Mutating an antibody Fv against Gluconobacter TonB

A histidine on one helix of the energy transducer TonB from Gluconobacter marks the site studied here, with hydrophobic side chains nearby and a second histidine on a strand. All structures and binding effects below are model predictions, and experiments might show something different.

The target sequence is: MKYPKNLLLRQVQDRVSLACQVDPTGHAHGCHITDGRYMEFNQTALVFVEHAIFNPALQNGHPVKDDHYTLHINFRVK

The starting antibody Fv is: VH: QVQLVQSGAEVKKPGSSVKVSCKASGGNFSTSSISWVRQAPGQGLEWMGSIIPLLELTNYAQKFQGRVTITADESTSTAYMELSSLRSEDTAVYYCARVERNKFTHWGQGTLVTVSS VL: DIQMTQSPSSVSASVGDRVTITCRASQGVGLMLNWYQQKPGKAPKLLIYAASKLQSGVPSRFSGSGSGTDFTLTISSLQPEDFATYYCQQFYKGFTFGQGTKVEIK

Binder residues carry H: for the heavy chain or L: for the light chain, target residues have no prefix, and numbering is sequential along each chain. At the start, CDR-H1 and CDR-H2 meet the helix bearing Val47, Phe48 and His51, while CDR-H3 and the light chain meet Thr25, His27 and Ile53. Each mutant is compared with the parent sequence, the best design so far, and its mutations carry forward only if it improves on that parent.

H:Thr105 in CDR-H3 has no steady target contact, and L:Phe91 in CDR-L3 rests against His27 and Ile53. Do H:T105D and L:F91Y cost anything in predicted binding? Yes, binding is predicted to weaken. The tyrosine keeps the same partners and the aspartate finds none, so the contacts do not explain the loss.

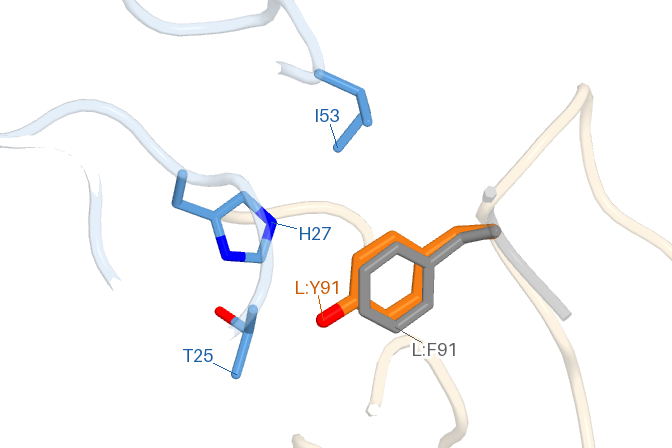
L:F91Y beside Thr25, His27 and Ile53, with the old side chain gray, the new one orange and target residues blue. Only one of the repeated predictions is pictured each time, with dashes for its possible hydrogen bonds; the discussion ignores those that don't recur across predictions.

H:Ser32 in CDR-H1 grazes His51. H:Leu55 in CDR-H2 nestles among Met1, Thr44, Val47 and Phe48, with a main-chain hydrogen bond to Lys2. Do H:S32T and H:L55W undermine what the parent sequence does well? Yes, predicted binding falls sharply. The mutant cannot be placed on the target with confidence. Tryptophan may be too bulky for the leucine's space, though the threonine could also contribute.

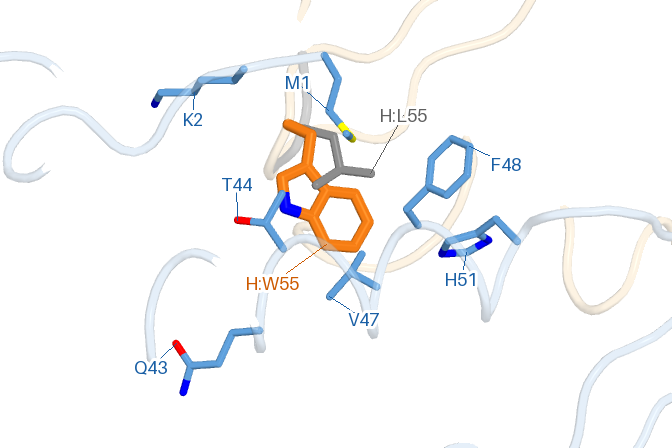
H:L55W laid onto the earlier design's pose, near Met1, Thr44, Val47 and Phe48.

H:Asn102 in CDR-H3 hydrogen-bonds to His27 and touches Ile53, the pair also contacted by L:Phe91. In your opinion, do H:N102H and L:F91R push predicted affinity up or down? Neither direction, it seems. The histidine retains both contacts and adds a hydrogen bond to the His51 backbone, while the arginine bonds to Thr25 and His27. H:Arg101, however, loses its bond to the Ala28 backbone. That loss and the cost of stripping water from polar groups may offset the gains.

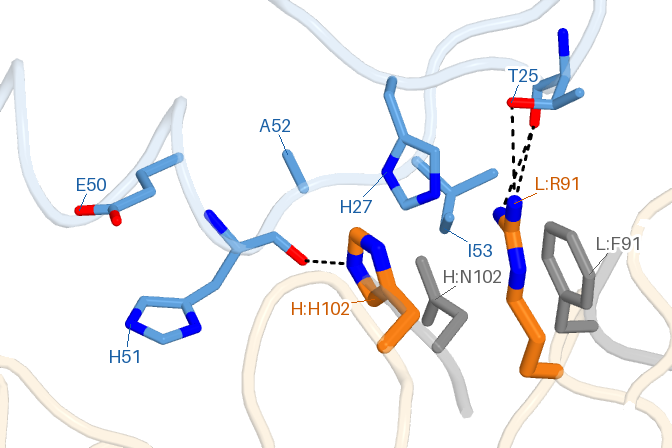
H:N102H and L:F91R with Thr25, His27, His51 and Ile53.

L:Leu31 in CDR-L1 only brushes Pro24 and Thr25. Is L:L31T good or bad for predicted binding? Bad, by a wide margin. No reliable pose emerges, which such faint contacts do not explain. Perhaps the leucine supports the shape of its loop in a way that a short, polar threonine cannot.

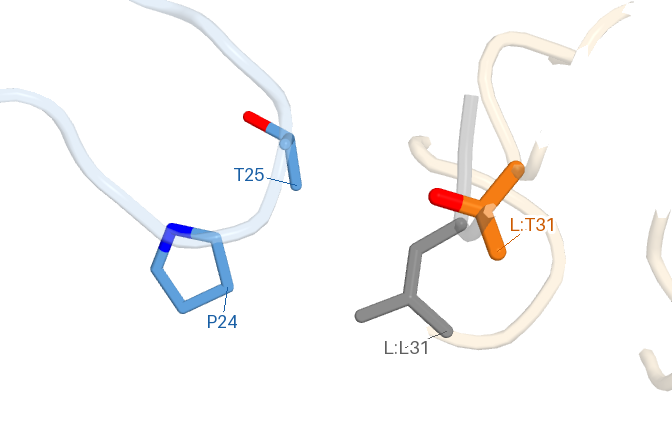
L:L31T next to Pro24 and Thr25.

L:Tyr92 in CDR-L3 makes glancing contact with Ile53 and Asn55. Does L:Y92K cost any predicted binding? No, the model has it gaining, and the mutant becomes the parent sequence. The lysine just skims Ile53, while H:Ser33 now settles against His51. With no new bond from the lysine, the benefit may be indirect, perhaps a small shift in how the Fv sits.

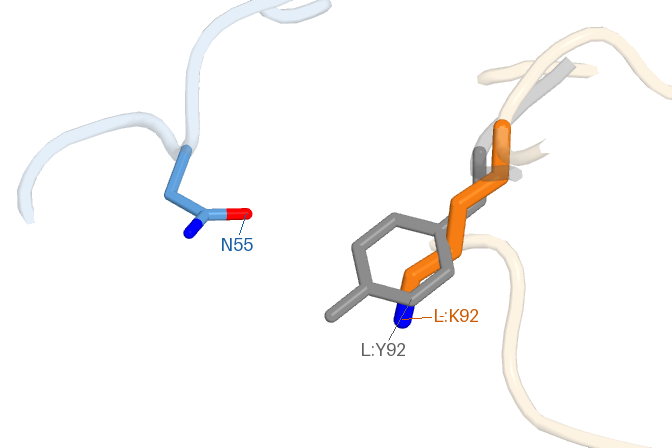
L:Y92K near Asn55.

H:Leu55 fills the patch formed by Met1, Thr44, Val47 and Phe48, whereas L:Gly30 in CDR-L1 has no lasting contact. Do H:L55I and L:G30L undermine the parent's predicted binding? No, they build on it, and both are kept. Isoleucine preserves the patch contacts and the Lys2 main-chain bond. The new leucine reaches Pro56 and Pro63, although L:Met32 leaves Thr25. Covering those nonpolar proline rings is a plausible source of the gain, but neither mutation is tested alone.

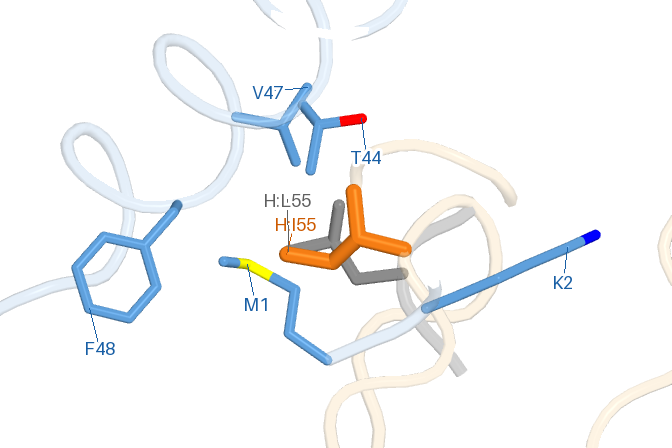
H:L55I among Met1, Lys2, Thr44, Val47 and Phe48.

H:Thr31 in CDR-H1 hydrogen-bonds to His51 through its backbone, and H:Asn102 bonds to His27. Would you expect H:T31N and H:N102S to move affinity up or down? Up, in the prediction, so both join the parent sequence. H:Asn31 bonds to Glu50 and His51, and the smaller serine still bonds to His27. Several light-chain contacts shift too, with L:Leu30 reaching Leu58, and L:Met32 and L:Phe91 meeting Thr25. The gain could come from the helix bonds or from this resettling.

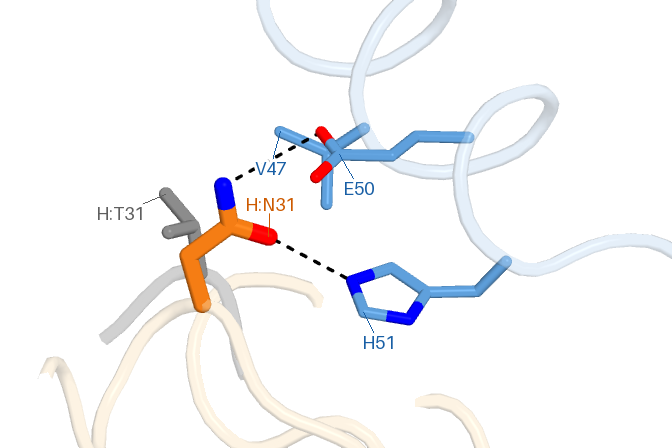
H:T31N beside Val47, Glu50 and His51.

H:Asn31 now bonds to Glu50 and His51, and H:Ile55 occupies the patch around Phe48. Good or bad for modelled binding: H:N31I with H:I55E? Very bad. H:Ile31 lies against Val47 and has only a backbone bond to His51. The glutamate contacts Val47 and bonds to the Lys2 backbone, but gives up Met1, Thr44 and Phe48. A charge probably suits this greasy surface poorly, though the other mutation may share the blame.

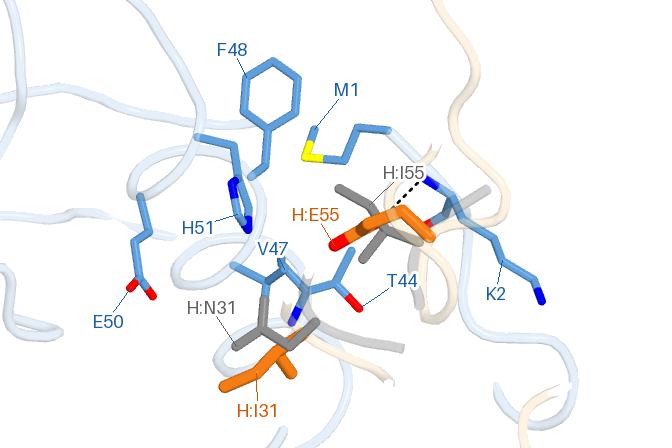
H:I55E and H:N31I with Met1, Lys2, Val47, Phe48, Glu50 and His51.

H:Leu54 in CDR-H2 leans on Val47. Is there a predicted binding cost to H:L54Y? No cost; computed binding holds, and the parent stays. Tyrosine keeps Val47 and adds Gln43, while H:Asn31 exchanges its bonds to Glu50 and His51 for a backbone bond to His51. The position seems to have room for a ring without profiting from one.

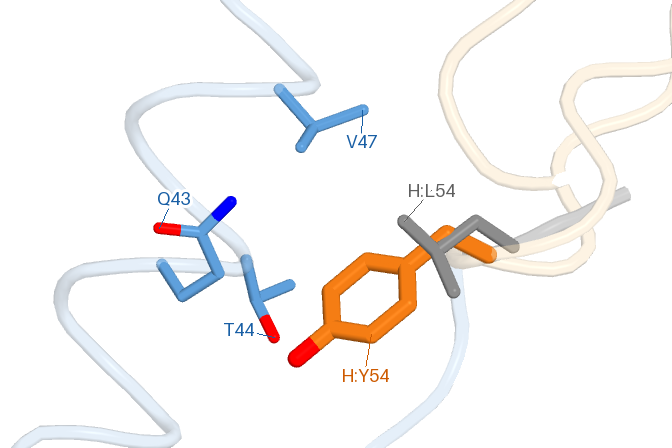
H:L54Y alongside Gln43, Thr44 and Val47.

H:Asn31 engages Glu50 and His51, and its neighbor H:Ser32 lightly touches His51. Do H:N31Y and H:S32G erode the parent's predicted binding? No, the mutant keeps pace without displacing it. The tyrosine covers Val47, bonds to Gln43 and holds His51 through its backbone, while glycine remains at the fringe. H:Arg101 gains a salt bridge to Glu50, which may help replace the asparagine's bonds.

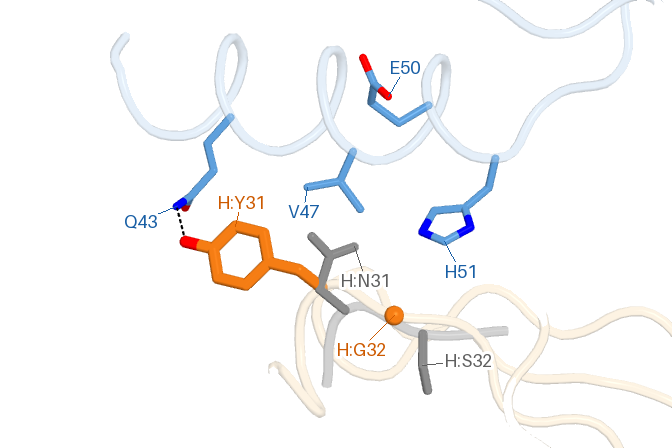
H:N31Y and H:S32G near Gln43, Val47, Glu50 and His51.

L:Met32 in CDR-L1 sits against Thr25, and L:Lys92 barely reaches Ile53 and Asn55. Which way do you think L:M32Y and L:K92N push predicted affinity? Down, and steeply. The tyrosine touches Thr25, Gly26 and Ile53 and bonds to the Phe54 backbone, while the asparagine only grazes Ile53. Meanwhile L:Leu30 loses Pro56 and Leu58. The ring may gain its contacts at its neighbor's expense, and giving up the previously helpful lysine may also matter.

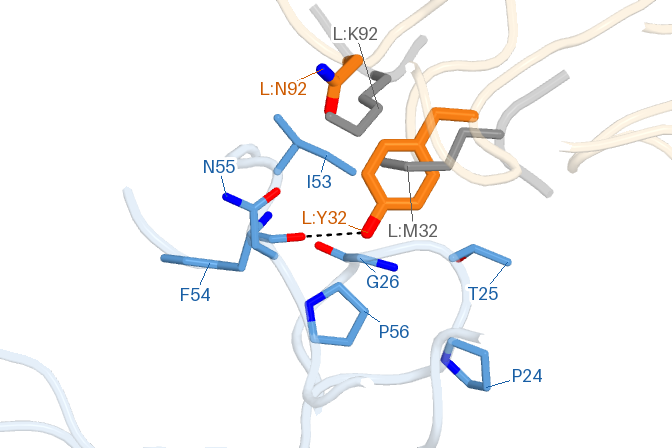
L:M32Y and L:K92N with Thr25, Gly26, Ile53, Phe54, Asn55 and Pro56.

H:Ser102 hydrogen-bonds to His27, and L:Ala50 in CDR-L2 is just within reach of Thr25. Are H:S102V and L:A50L good or bad for binding in the model? Markedly bad. Valine touches Ile53 but has no side-chain group to bond with His27, and H:Arg101 loses its hydrogen bonds to His27 and Ala28. The leucine meets Pro24 and Thr25, which L:Met32 vacates. Disruption of the polar network on the strand is a likely cause, though crowding by the leucine is possible too.

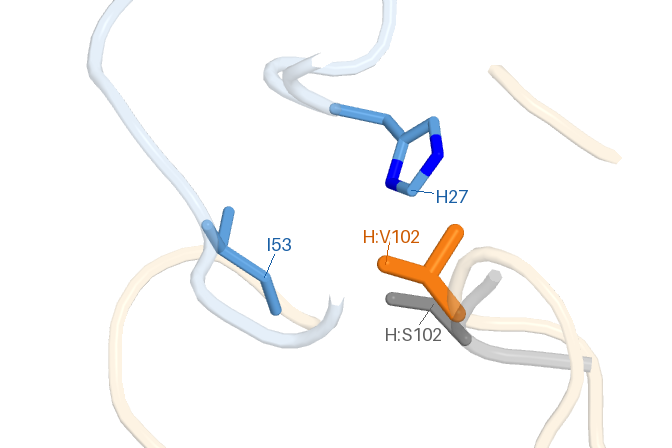
H:S102V beside His27 and Ile53.

H:Leu54 touches Val47, and H:Ile55 spans Met1, Thr44, Val47 and Phe48. Do H:L54N and H:I55T sacrifice any predicted binding? Yes, a great deal is lost. Both new residues touch Val47 and the Lys2 main-chain bond survives, but threonine misses Met1, Thr44 and Phe48. H:Asn31 also loses its Glu50 bond. Two polar replacements probably leave the hydrophobic surface poorly covered.

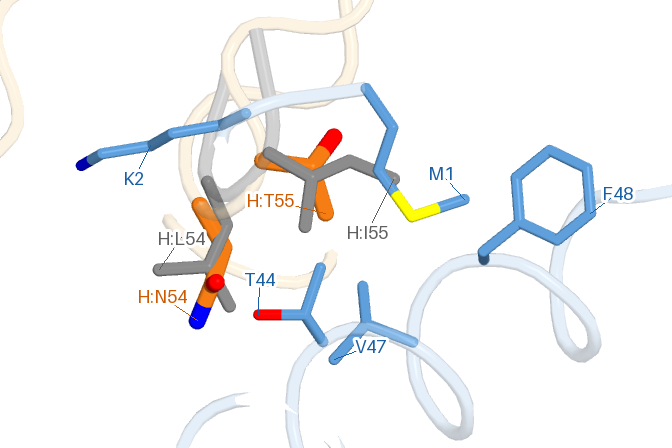
H:I55T and H:L54N with Met1, Lys2, Thr44, Val47 and Phe48.

H:Asn31 bonds to Glu50 and His51, while H:Ser33 in CDR-H1 makes only slight contact with His51. Do H:N31T and H:S33Q undercut the parent's predicted hold on the target? No, they keep pace, and the parent is unchanged. Threonine returns to Val47 and its backbone bond with His51, and glutamine presses against His51. Either this packing compensates, or the asparagine's bonds contribute little.

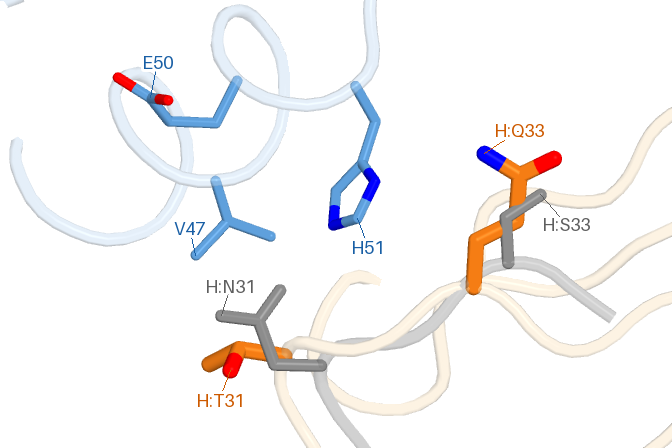
H:N31T and H:S33Q near Val47, Glu50 and His51.

H:Ile55 lies in the Phe48 patch, and H:Glu56 in CDR-H2 rests along Lys2. What is your view: do H:I55Y and H:E56W raise or lower predicted affinity? They lower it. Tyrosine contacts Gln43, Thr44 and Val47 but loses Met1, Phe48 and the Lys2 main-chain bond. Tryptophan still touches Lys2, without a complementary charge. The tyrosine seems too large to sit where isoleucine does, although the two effects cannot be separated.

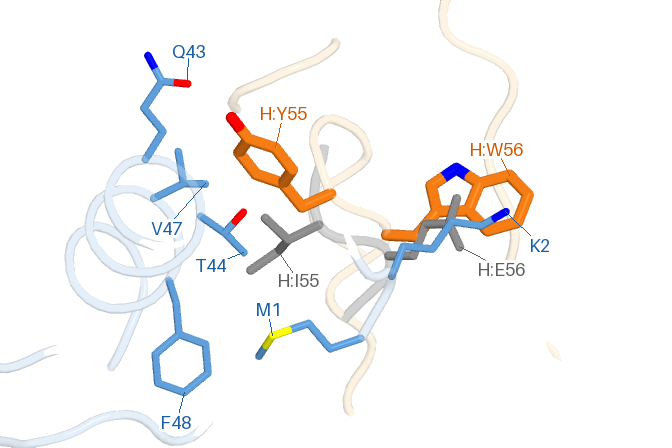
H:I55Y and H:E56W with Met1, Lys2, Gln43, Thr44, Val47 and Phe48.

The best design overall carries H:T31N, H:L55I, H:N102S, L:G30L and L:Y92K. It is predicted to bind far better than the start, and its interface is modelled with confidence.

Its sequence is: VH: QVQLVQSGAEVKKPGSSVKVSCKASGGNFSNSSISWVRQAPGQGLEWMGSIIPLIELTNYAQKFQGRVTITADESTSTAYMELSSLRSEDTAVYYCARVERSKFTHWGQGTLVTVSS VL: DIQMTQSPSSVSASVGDRVTITCRASQGVLLMLNWYQQKPGKAPKLLIYAASKLQSGVPSRFSGSGSGTDFTLTISSLQPEDFATYYCQQFKKGFTFGQGTKVEIK

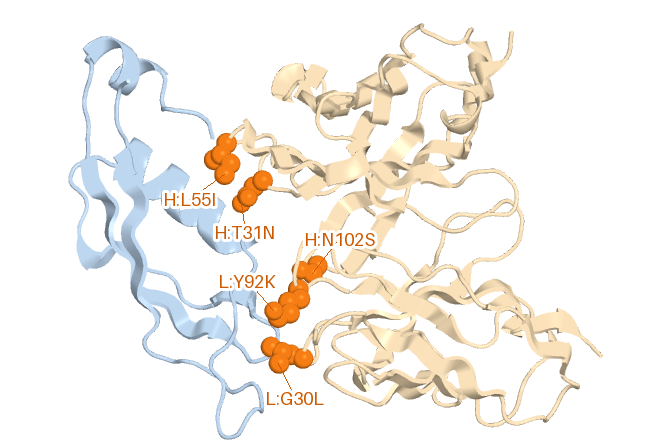
The whole final complex, with the target pale blue, the binder pale orange and side chains that differ from the start as orange spheres.

Against this target, the predictions favor a hydrophobic CDR-H2. Isoleucine or leucine at H:55 covers Met1, Thr44, Val47 and Phe48 while the main chain bonds to Lys2, flanked by H:Leu57 and by leucine or tyrosine at H:54. H:Ile52 lies against His51, and H:31 accepts asparagine, threonine or tyrosine in the combinations tried. At His27 they favor H:Arg101 beside a hydrogen-bonding residue at H:102, such as serine. In the light chain they favor L:Leu30 over Pro56, Leu58 and Pro63, with L:Leu31 retained, L:Met32 and L:Phe91 against Thr25, and lysine at L:92.

The predictions argue against threonine at L:31 and, less cleanly because the mutations come in pairs, against charged, small polar or aromatic residues at H:55, valine at H:102 and added bulk at L:32 or L:50. Extra contacts are no guarantee of better predicted binding, especially when a neighbor loses its own.